Designing a nanobody against an AsnC family protein

The target is an AsnC family protein from an uncultured bacterium.

Target sequence: MEKERIICGYHTLINWDNTSEEKVSALIEVKVTPQRGMGFDKLAERIYQYSEVNALYLMAGGFDFMVIIEGKTMRQVAQFVSDKLAPLDSVLSTATHFVLKKYKDHGTVLSDEIQDERMLITP

Starting nanobody, numbered sequentially along the chain: EVQLQASGGGLVQAGGSLRLSCAASRSILSLYLMGWYRQAPGKQRELVASIFDDDETTYPDSVKGRFAISRDNAENTVYLQMNSLKPEDTAVYYCNTMTLNMRDFWGQGTQVTVSS

Computed backbone of the complex, before any changes:
Amino acid sequence: MEKERIICGYHTLINWDNTSEEKVSALIEVKVTPQRGMGFDKLAERIYQYSEVNALYLMAGGFDFMVIIEGKTMRQVAQFVSDKLAPLDSVLSTATHFVLKKYKDHGTVLSDEIQDERMLITP
Amino acid sequence: EVQLQASGGGLVQAGGSLRLSCAASRSILSLYLMGWYRQAPGKQRELVASIFDDDETTYPDSVKGRFAISRDNAENTVYLQMNSLKPEDTAVYYCNTMTLNMRDFWGQGTQVTVSS
């Protein structure tokens, strides 16, 4: 599995809401100029090399990249956008969405209300 | 939506000072982060100053101690005071904001030219 890169890694899923930290998750929409050839891949490579970036997706639809940042403060996220994304020549605009509450993530239920019997009852 | 109007650029001698203004179309108290960027021909755009809604500021090392960002809430305006200007500060300067609705908006650029 791992030698064939079918399993690419392991990571700890942290529910920051259960800590005393003011940490958040952020989803950042990024629109870029039209790209040719390998242009999206090269731009993605510049973005995912930043240590703040937890995930990066090329999107279909109204924006081009989704950048996901985990375990940071709102200020750290805003600073990342200002310092690292906005200066990129290809970046036309960004929109940052802070997660208020995570109910389920990567198939894991994170809510302490998982003990709510209504969630255990079949519809 | 936020409209931003940058002004105050011009020609100045090296060692001189210049103050840029960025007027917002609505109260800057509703904006989370305001920033000044610059772009010289053939170069990547770079952040030169930012100010948060609580007046905390940041600067890159290239301008720290020479540039100061400030705001005037009554005038809905953010300023960039640029002192000890160098020819390498020559660029088009842009202001930007991140709103509380988490979208960024850009102003039109203003040209700053520092002669040697």
């Amino acid at each position: 599995m791992e030698k064939e890169r079918i399993i690419c890694g392991y990571h700890t899923l942290i529910n920051w809401d259960n800590t005393s930290e003011e940490k958040v998750s952020a989803l950042i929409e990024v629109k870029v100029t039209p790209q040719r050839g390998m242009g999206f891949d090269k731009l993605a490579e510049r973005i995912y090399q930043y240590s703040e970036v937890n995930a990066l997706y090329l999107m279909a639809g109204g924006f081009d990249f989704m950048v996901i940042i985990e375990g940071k403060t709102m200020r750290q996220v805003a600073q990342f956008v200002s310092d690292k994304l906005a200066p990129l020549d290809s970046v036309l605009s960004t929109a940052t969405h802070f997660v208020l509450k995570k109910y389920k993530d990567h198939g894991t239920v994170l809510s302490d209300e998982i003990q709510d019997e209504r969630m255990l009852i079949t519809p | 939506e936020v409209q931003l109007q940058a002004s105050g650029g011009g020609l100045v001698q090296a060692g001189g000072s210049l103050r840029l203004s960025c007027a917002a179309s609505r109260s800057i108290l509703s904006l989370y982060l305001m920033g000044w960027y610059r772009q010289a021909p053939g170069k990547q755009r770079e952040l030169v100053a930012s100010i948060f809604d609580d007046d905390e500021t940041t600067y890159p090392d290239s301008v720290k101690g020479r540039f100061a960002i400030s705001r005037d809430n009554a005038e809905n305006t953010v300023y960039l005071q640029m002192n000890s200007l160098k020819p390498e500060d020559t660029a088009v300067y842009y202001c930007n904001t991140m709103t509380l609705n988490m979208r960024d908006f850009w102003g039109q650029g203003t040209q700053v030219t520092v002669s040697s």

All structures here are predicted, and every verdict on binding is computed from them rather than measured.

Problem: How does L33Y+D54T, spanning the nanobody's CDR1 and CDR2 loops, compare with the start?

Solution: Predicted affinity falls sharply. Originally, binder L33 rests against target A78, and binder D54 forms a salt bridge with target R75. The mutant cannot be placed reliably. Added bulk or lost charge could be responsible, and the start remains the current lead.

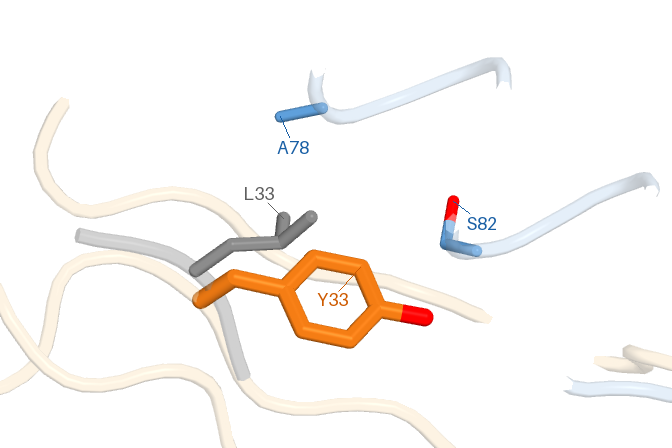
L33Y near target A78 and S82, with the old side chain gray, the new one orange and target residues blue. Each close-up shows one of several predicted models, with close polar atoms joined by dashes; some don't hold up in repeat predictions, and the text doesn't count them.

Problem: What does D104T do in CDR3?

Solution: The modelled interface improves, making this mutant the current lead. Threonine keeps aspartate's hydrogen bonds to target strand residue T94, including the backbone pairing, though packing against target S93 and T94 recedes. Binder Y37 gains a hydrogen bond to target S82. A neutral side chain may suit this uncharged patch better.

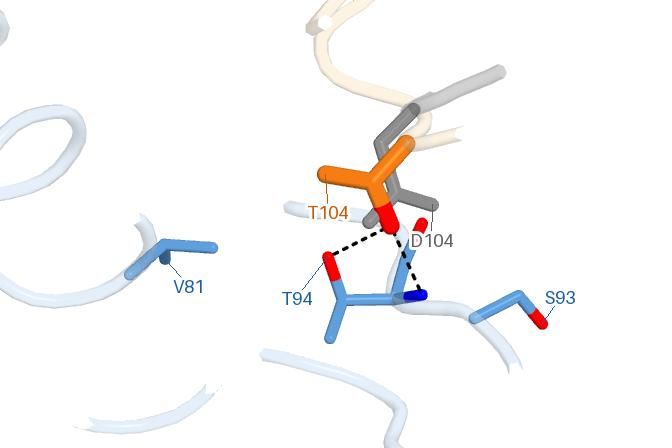
D104T beside target V81, S93 and T94.

Problem: What follows when Y32W enlarges a CDR1 ring?

Solution: The modelled interface deteriorates badly. Tyrosine lies against target A78, whereas tryptophan also reaches target M74, R75 and F98, and binder F52 picks up target A78. These added contacts do not explain the loss: touching more of the target is no guarantee of a gain.

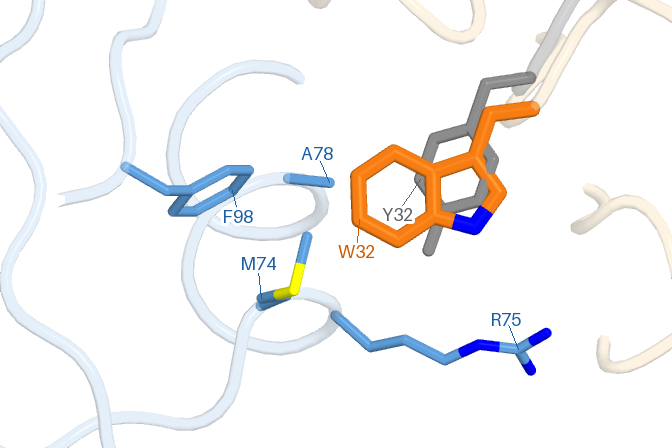
Y32W with target M74, R75, A78 and F98.

Problem: How does Y32F fare at the same position?

Solution: Predicted affinity falls. Both rings lean on target A78, so the contacts offer no clear cause. Since only the hydroxyl is removed, that group probably contributes something.

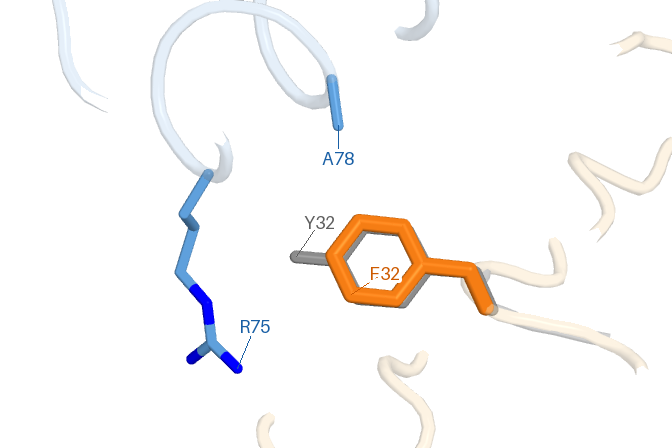
Y32F next to target R75 and A78.

Problem: What comes of F52Y+T104F, in CDR2 and CDR3?

Solution: There is a large fall in predicted affinity. Binder residue 52 stays against target R75 and trades packing for a hydrogen bond at target Q79. Binder F104 only grazes target L92, S93 and T94, losing threonine's hydrogen bonds, and binder Y37 loses a bond to target S82. The weakened strand pairing is a plausible cause, though neither substitution is isolated.

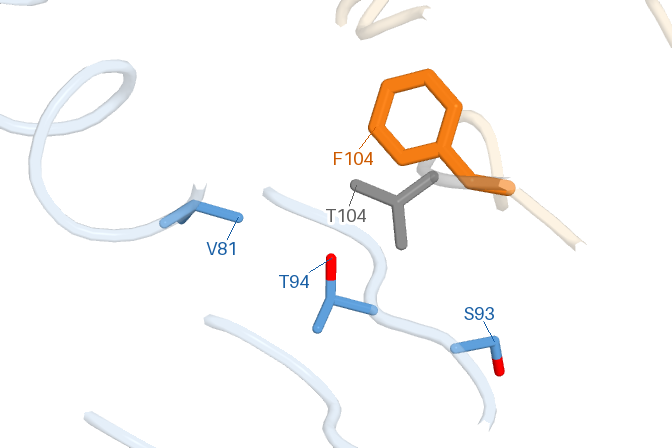
T104F alongside target V81, S93 and T94.

Problem: What happens when T104S removes a methyl group from CDR3?

Solution: Predicted affinity drops steeply. Serine retains hydrogen bonding to target T94, but the backbone-to-backbone bond disappears. Threonine's branched side chain favors an extended backbone, which may hold the loop against the target strand better than serine can.

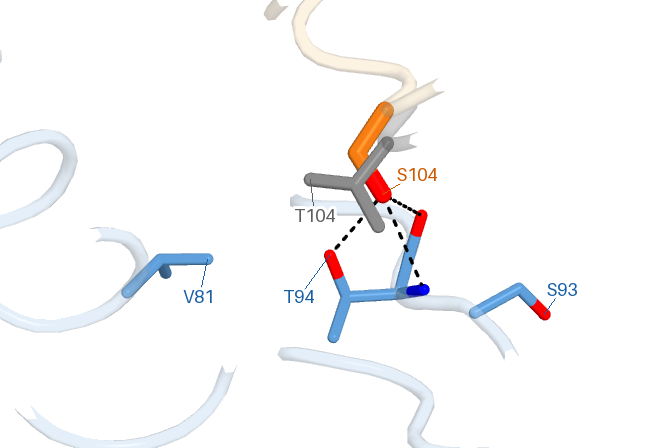
T104S facing target V81, S93 and T94.

Problem: Where does L33M+T104G, in CDR1 and CDR3, leave the design?

Solution: The modelled interface deteriorates severely. In the current lead, binder L33 just brushes target A78 and S82, while binder T104 bonds to target T94. No dependable pose emerges for the mutant. Glycine may loosen the strand pairing, but methionine could share the blame.

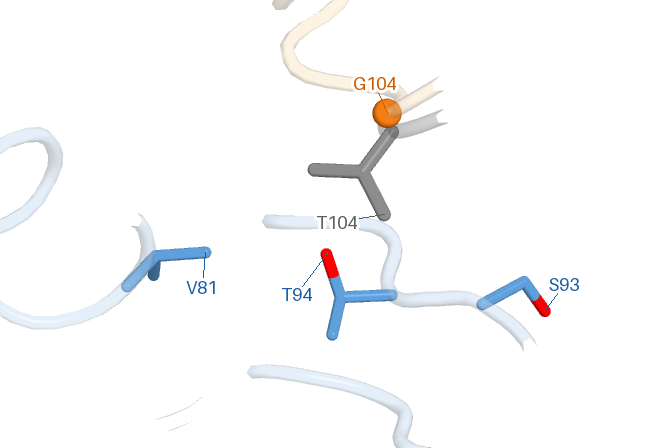
T104G near target V81, S93 and T94.

Problem: What is the effect of F52L+D53E within CDR2?

Solution: Predicted affinity declines. Binder F52 packs against target R75 and Q79, and binder D53 forms a salt bridge with that arginine; both replacements merely skim it. Leucine lacks a flat ring and glutamate carries its charge farther out, so either may fit this helix less well.

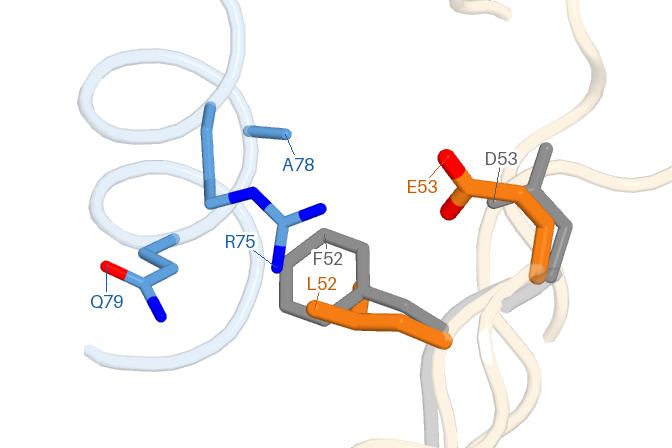
F52L+D53E with target R75, A78 and Q79.

Problem: How does the design respond to Y32R+D53Y, in CDR1 and CDR2?

Solution: Its predicted affinity falls a long way. The substitutions remove a ring that touches target A78 and an acid paired with target R75, and the mutant's placement is uncertain. Adding positive charge while removing negative charge near that arginine is probably unfavorable.

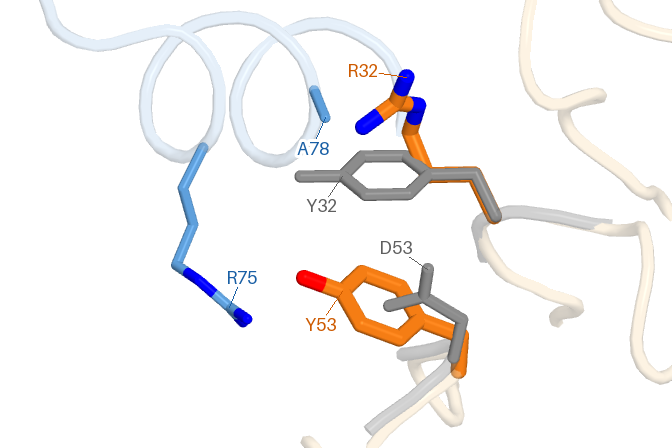
Y32R+D53Y beside target R75 and A78.

Problem: What does M98I change in CDR3?

Solution: Predicted affinity holds about level, and the current lead stays. Isoleucine covers target A78 and V81 as methionine does, suggesting that either hydrophobic shape fits. Elsewhere, binder D53 loses its salt bridge to target R75 with no evident net cost.

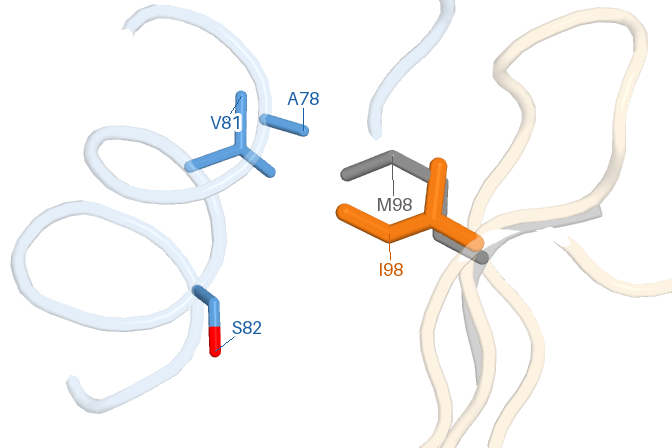
M98I near target A78, V81 and S82.

Problem: How does D54Y+M102V, in CDR2 and CDR3, turn out?

Solution: The modelled interface becomes much worse. Beforehand, binder D54 pairs with target R75, while binder M102 nestles against target A78, T96 and F98 and bonds backbone to backbone with target T96. The mutant has no trustworthy pose. Lost charge and valine's shorter reach are both possible causes.

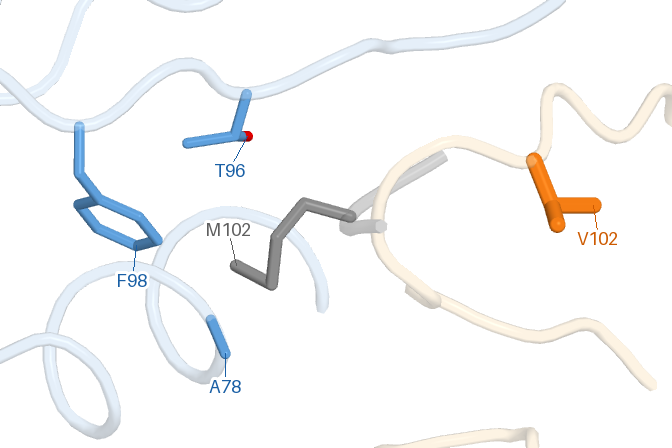
M102V laid onto the earlier design's pose, with target A78, T96 and F98.

Problem: What about F52E+M102I in the same two loops?

Solution: Predicted affinity falls heavily. The ring against target R75 and Q79 is gone, as is the methionine reaching target A78, T96 and F98, and new contacts cannot be assigned with confidence. An acid may not replace aromatic packing, or branched isoleucine may fit poorly where flexible methionine sits.

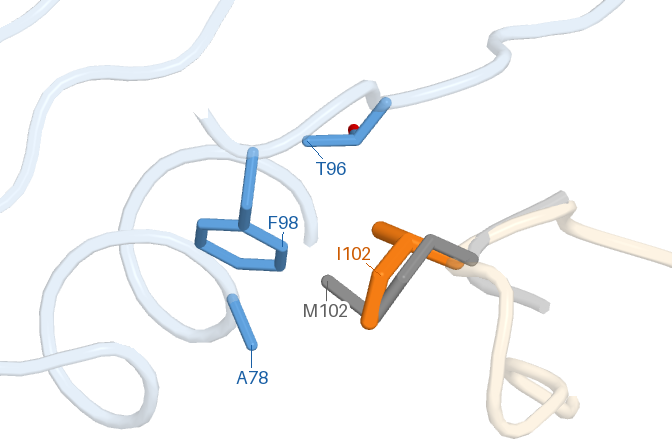
M102I among target A78, T96 and F98.

Problem: What results from N101S+T104H within CDR3?

Solution: The modelled interface deteriorates greatly. Binder N101 has only glancing contact with target T96, whereas binder T104 is hydrogen-bonded to target T94. That makes bulky histidine the likelier cause, although the mutant yields no reliable pose to check.

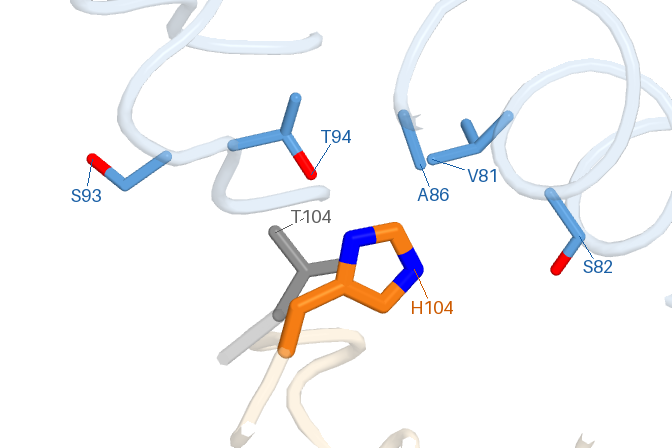
T104H with target V81, S82, A86, S93 and T94.

Problem: How does F52Q+M102N, placing amides in CDR2 and CDR3, perform?

Solution: Predicted affinity plunges. Polar groups replace the side chains that cover target R75 and Q79 and target A78, T96 and F98, respectively, and the mutant's position is unresolved. One or both sites probably need a larger nonpolar surface.

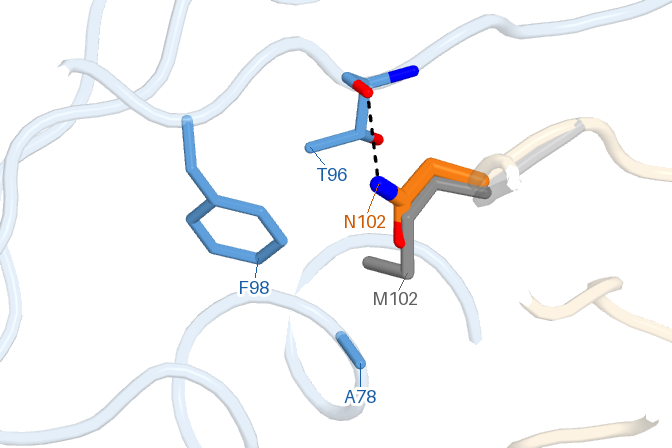
M102N beside target A78, T96 and F98.

Problem: What does S50N do in CDR2?

Solution: The modelled interface is about as good as before, and the substitution is not kept. A faint contact with target Q79 gives way to faint ones with target S82 and D83. Binder Y32 gains a hydrogen bond to target R75 while binder Y37 loses one to target S82, perhaps an even trade.

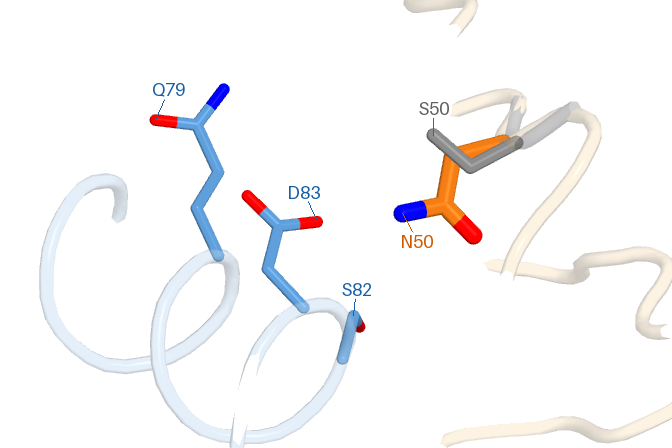
S50N near target Q79, S82 and D83.

Problem: What follows from R103S in CDR3?

Solution: Predicted affinity falls sharply. Arginine lies against target A95, while serine scarcely reaches target T94 and A95. The long side chain may supply useful packing or support the loop's shape, though this modest contact change hardly accounts for so large a loss.

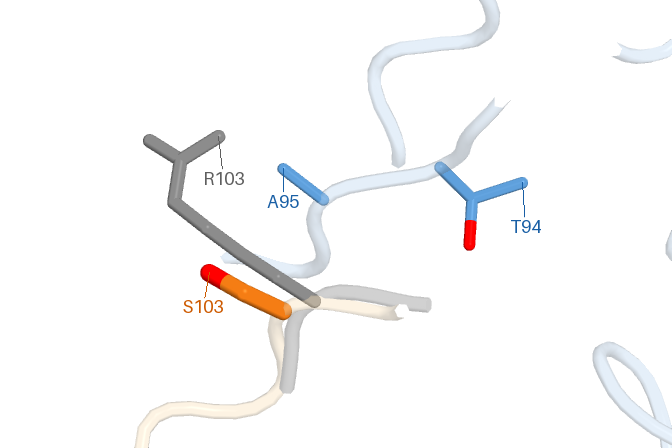
R103S opposite target T94 and A95.

Problem: How does F52W+N101D, in CDR2 and CDR3, compare with the current lead?

Solution: Predicted affinity rises, and both substitutions join D104T in the current lead. Tryptophan keeps the packing against target R75 and Q79 and extends it to target A78, although binder D53 loses its salt bridge. Binder residue 101 still only brushes target T96. The broader ring plausibly covers the helix better, but the two effects cannot be separated.

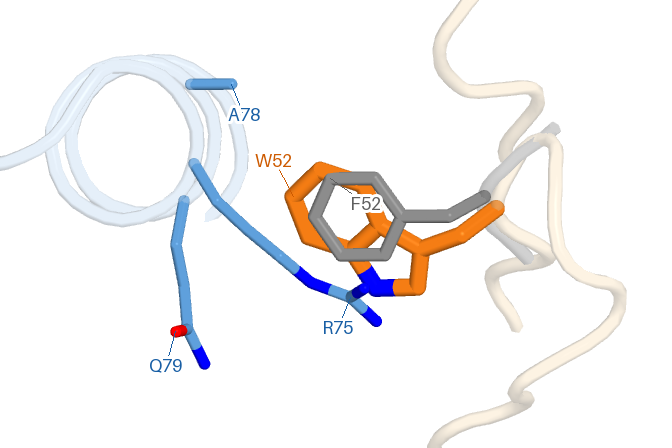
F52W with target R75, A78 and Q79.

Problem: What comes of T58N+M98I, in CDR2 and CDR3?

Solution: The modelled interface improves, so both are carried forward. Binder residue 58 has no consistent target contact in either form, and binder residue 98 still meets target A78 and V81, leaving the gain unexplained. Since M98I alone is neutral in an earlier design, the benefit may come from T58N, the combination or the changed background.

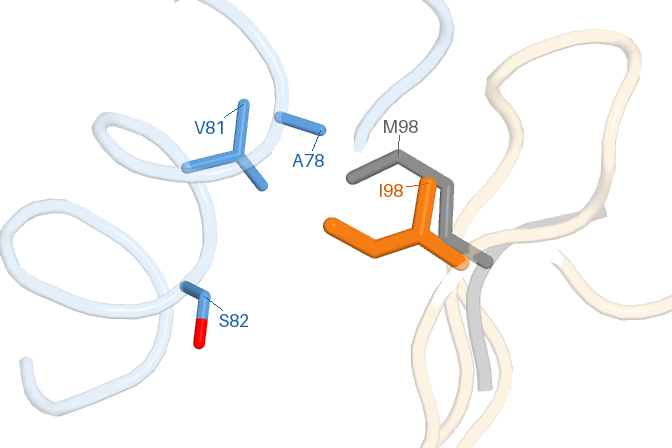
M98I facing target A78, V81 and S82.

Problem: What is the effect of N96V at the base of CDR3?

Solution: Predicted affinity falls, so the current lead stands. Asparagine lightly touches target A86, while valine makes no lasting contact. So small a difference explains little; asparagine may instead help to shape the loop.

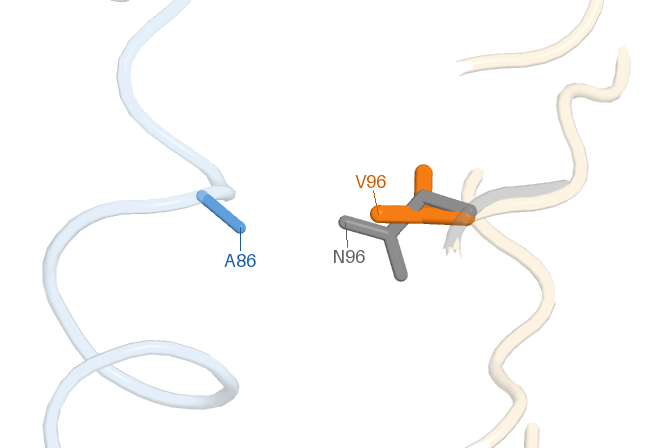
N96V near target A86.

The best design overall carries F52W+T58N+M98I+N101D+D104T. Its predicted affinity is far above that of the start, and its interface is modelled with moderate confidence.

Final sequence: EVQLQASGGGLVQAGGSLRLSCAASRSILSLYLMGWYRQAPGKQRELVASIWDDDETNYPDSVKGRFAISRDNAENTVYLQMNSLKPEDTAVYYCNTITLDMRTFWGQGTQVTVSS

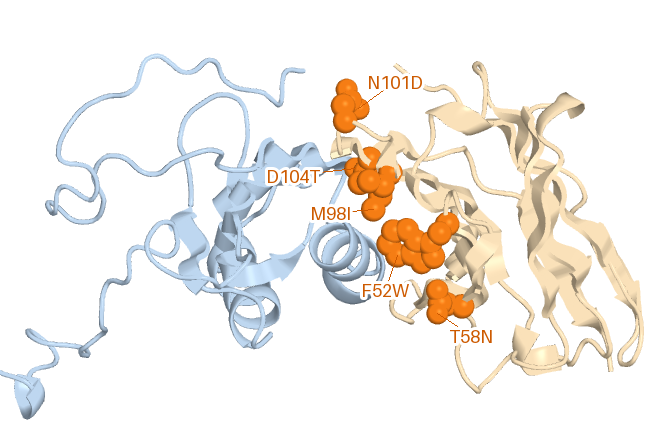
The whole final complex, with the target pale blue, the binder pale orange and side chains that differ from the start as orange spheres.

The predictions favor a binder that pairs CDR3 with the target strand at T94 and T96 while covering the helix around target R75 and A78. At binder position 104, threonine does best among the residues tried, ahead of aspartate and far ahead of serine. Beside it, they favor keeping binder R103 against target A95 and the long, flexible binder M102 against target M74, V77, A78, T96 and F98. Binder position 98 accepts hydrophobic methionine or isoleucine, and position 96 prefers asparagine to valine.

Along the helix, the predictions favor tyrosine over phenylalanine or tryptophan at binder position 32, and the best design has a broad aromatic ring at 52. Its acidic D54 and E56 pair with target R75, while the salt bridge from binder D53 appears dispensable. The binder's framework also takes part, though no mutant tests it: Y37 bonds to target S82, Q39 to target D89, Q44 to target R46, and R45 to the backbone of target A86, L88 and V91, while binder W106 rests on target A86.

The predictions argue against shortening binder R103 to serine. They also disfavor mutants with glycine or bulky rings at binder position 104, branched or polar replacements at 102, or nonaromatic residues at 52, although those warnings all come from paired substitutions.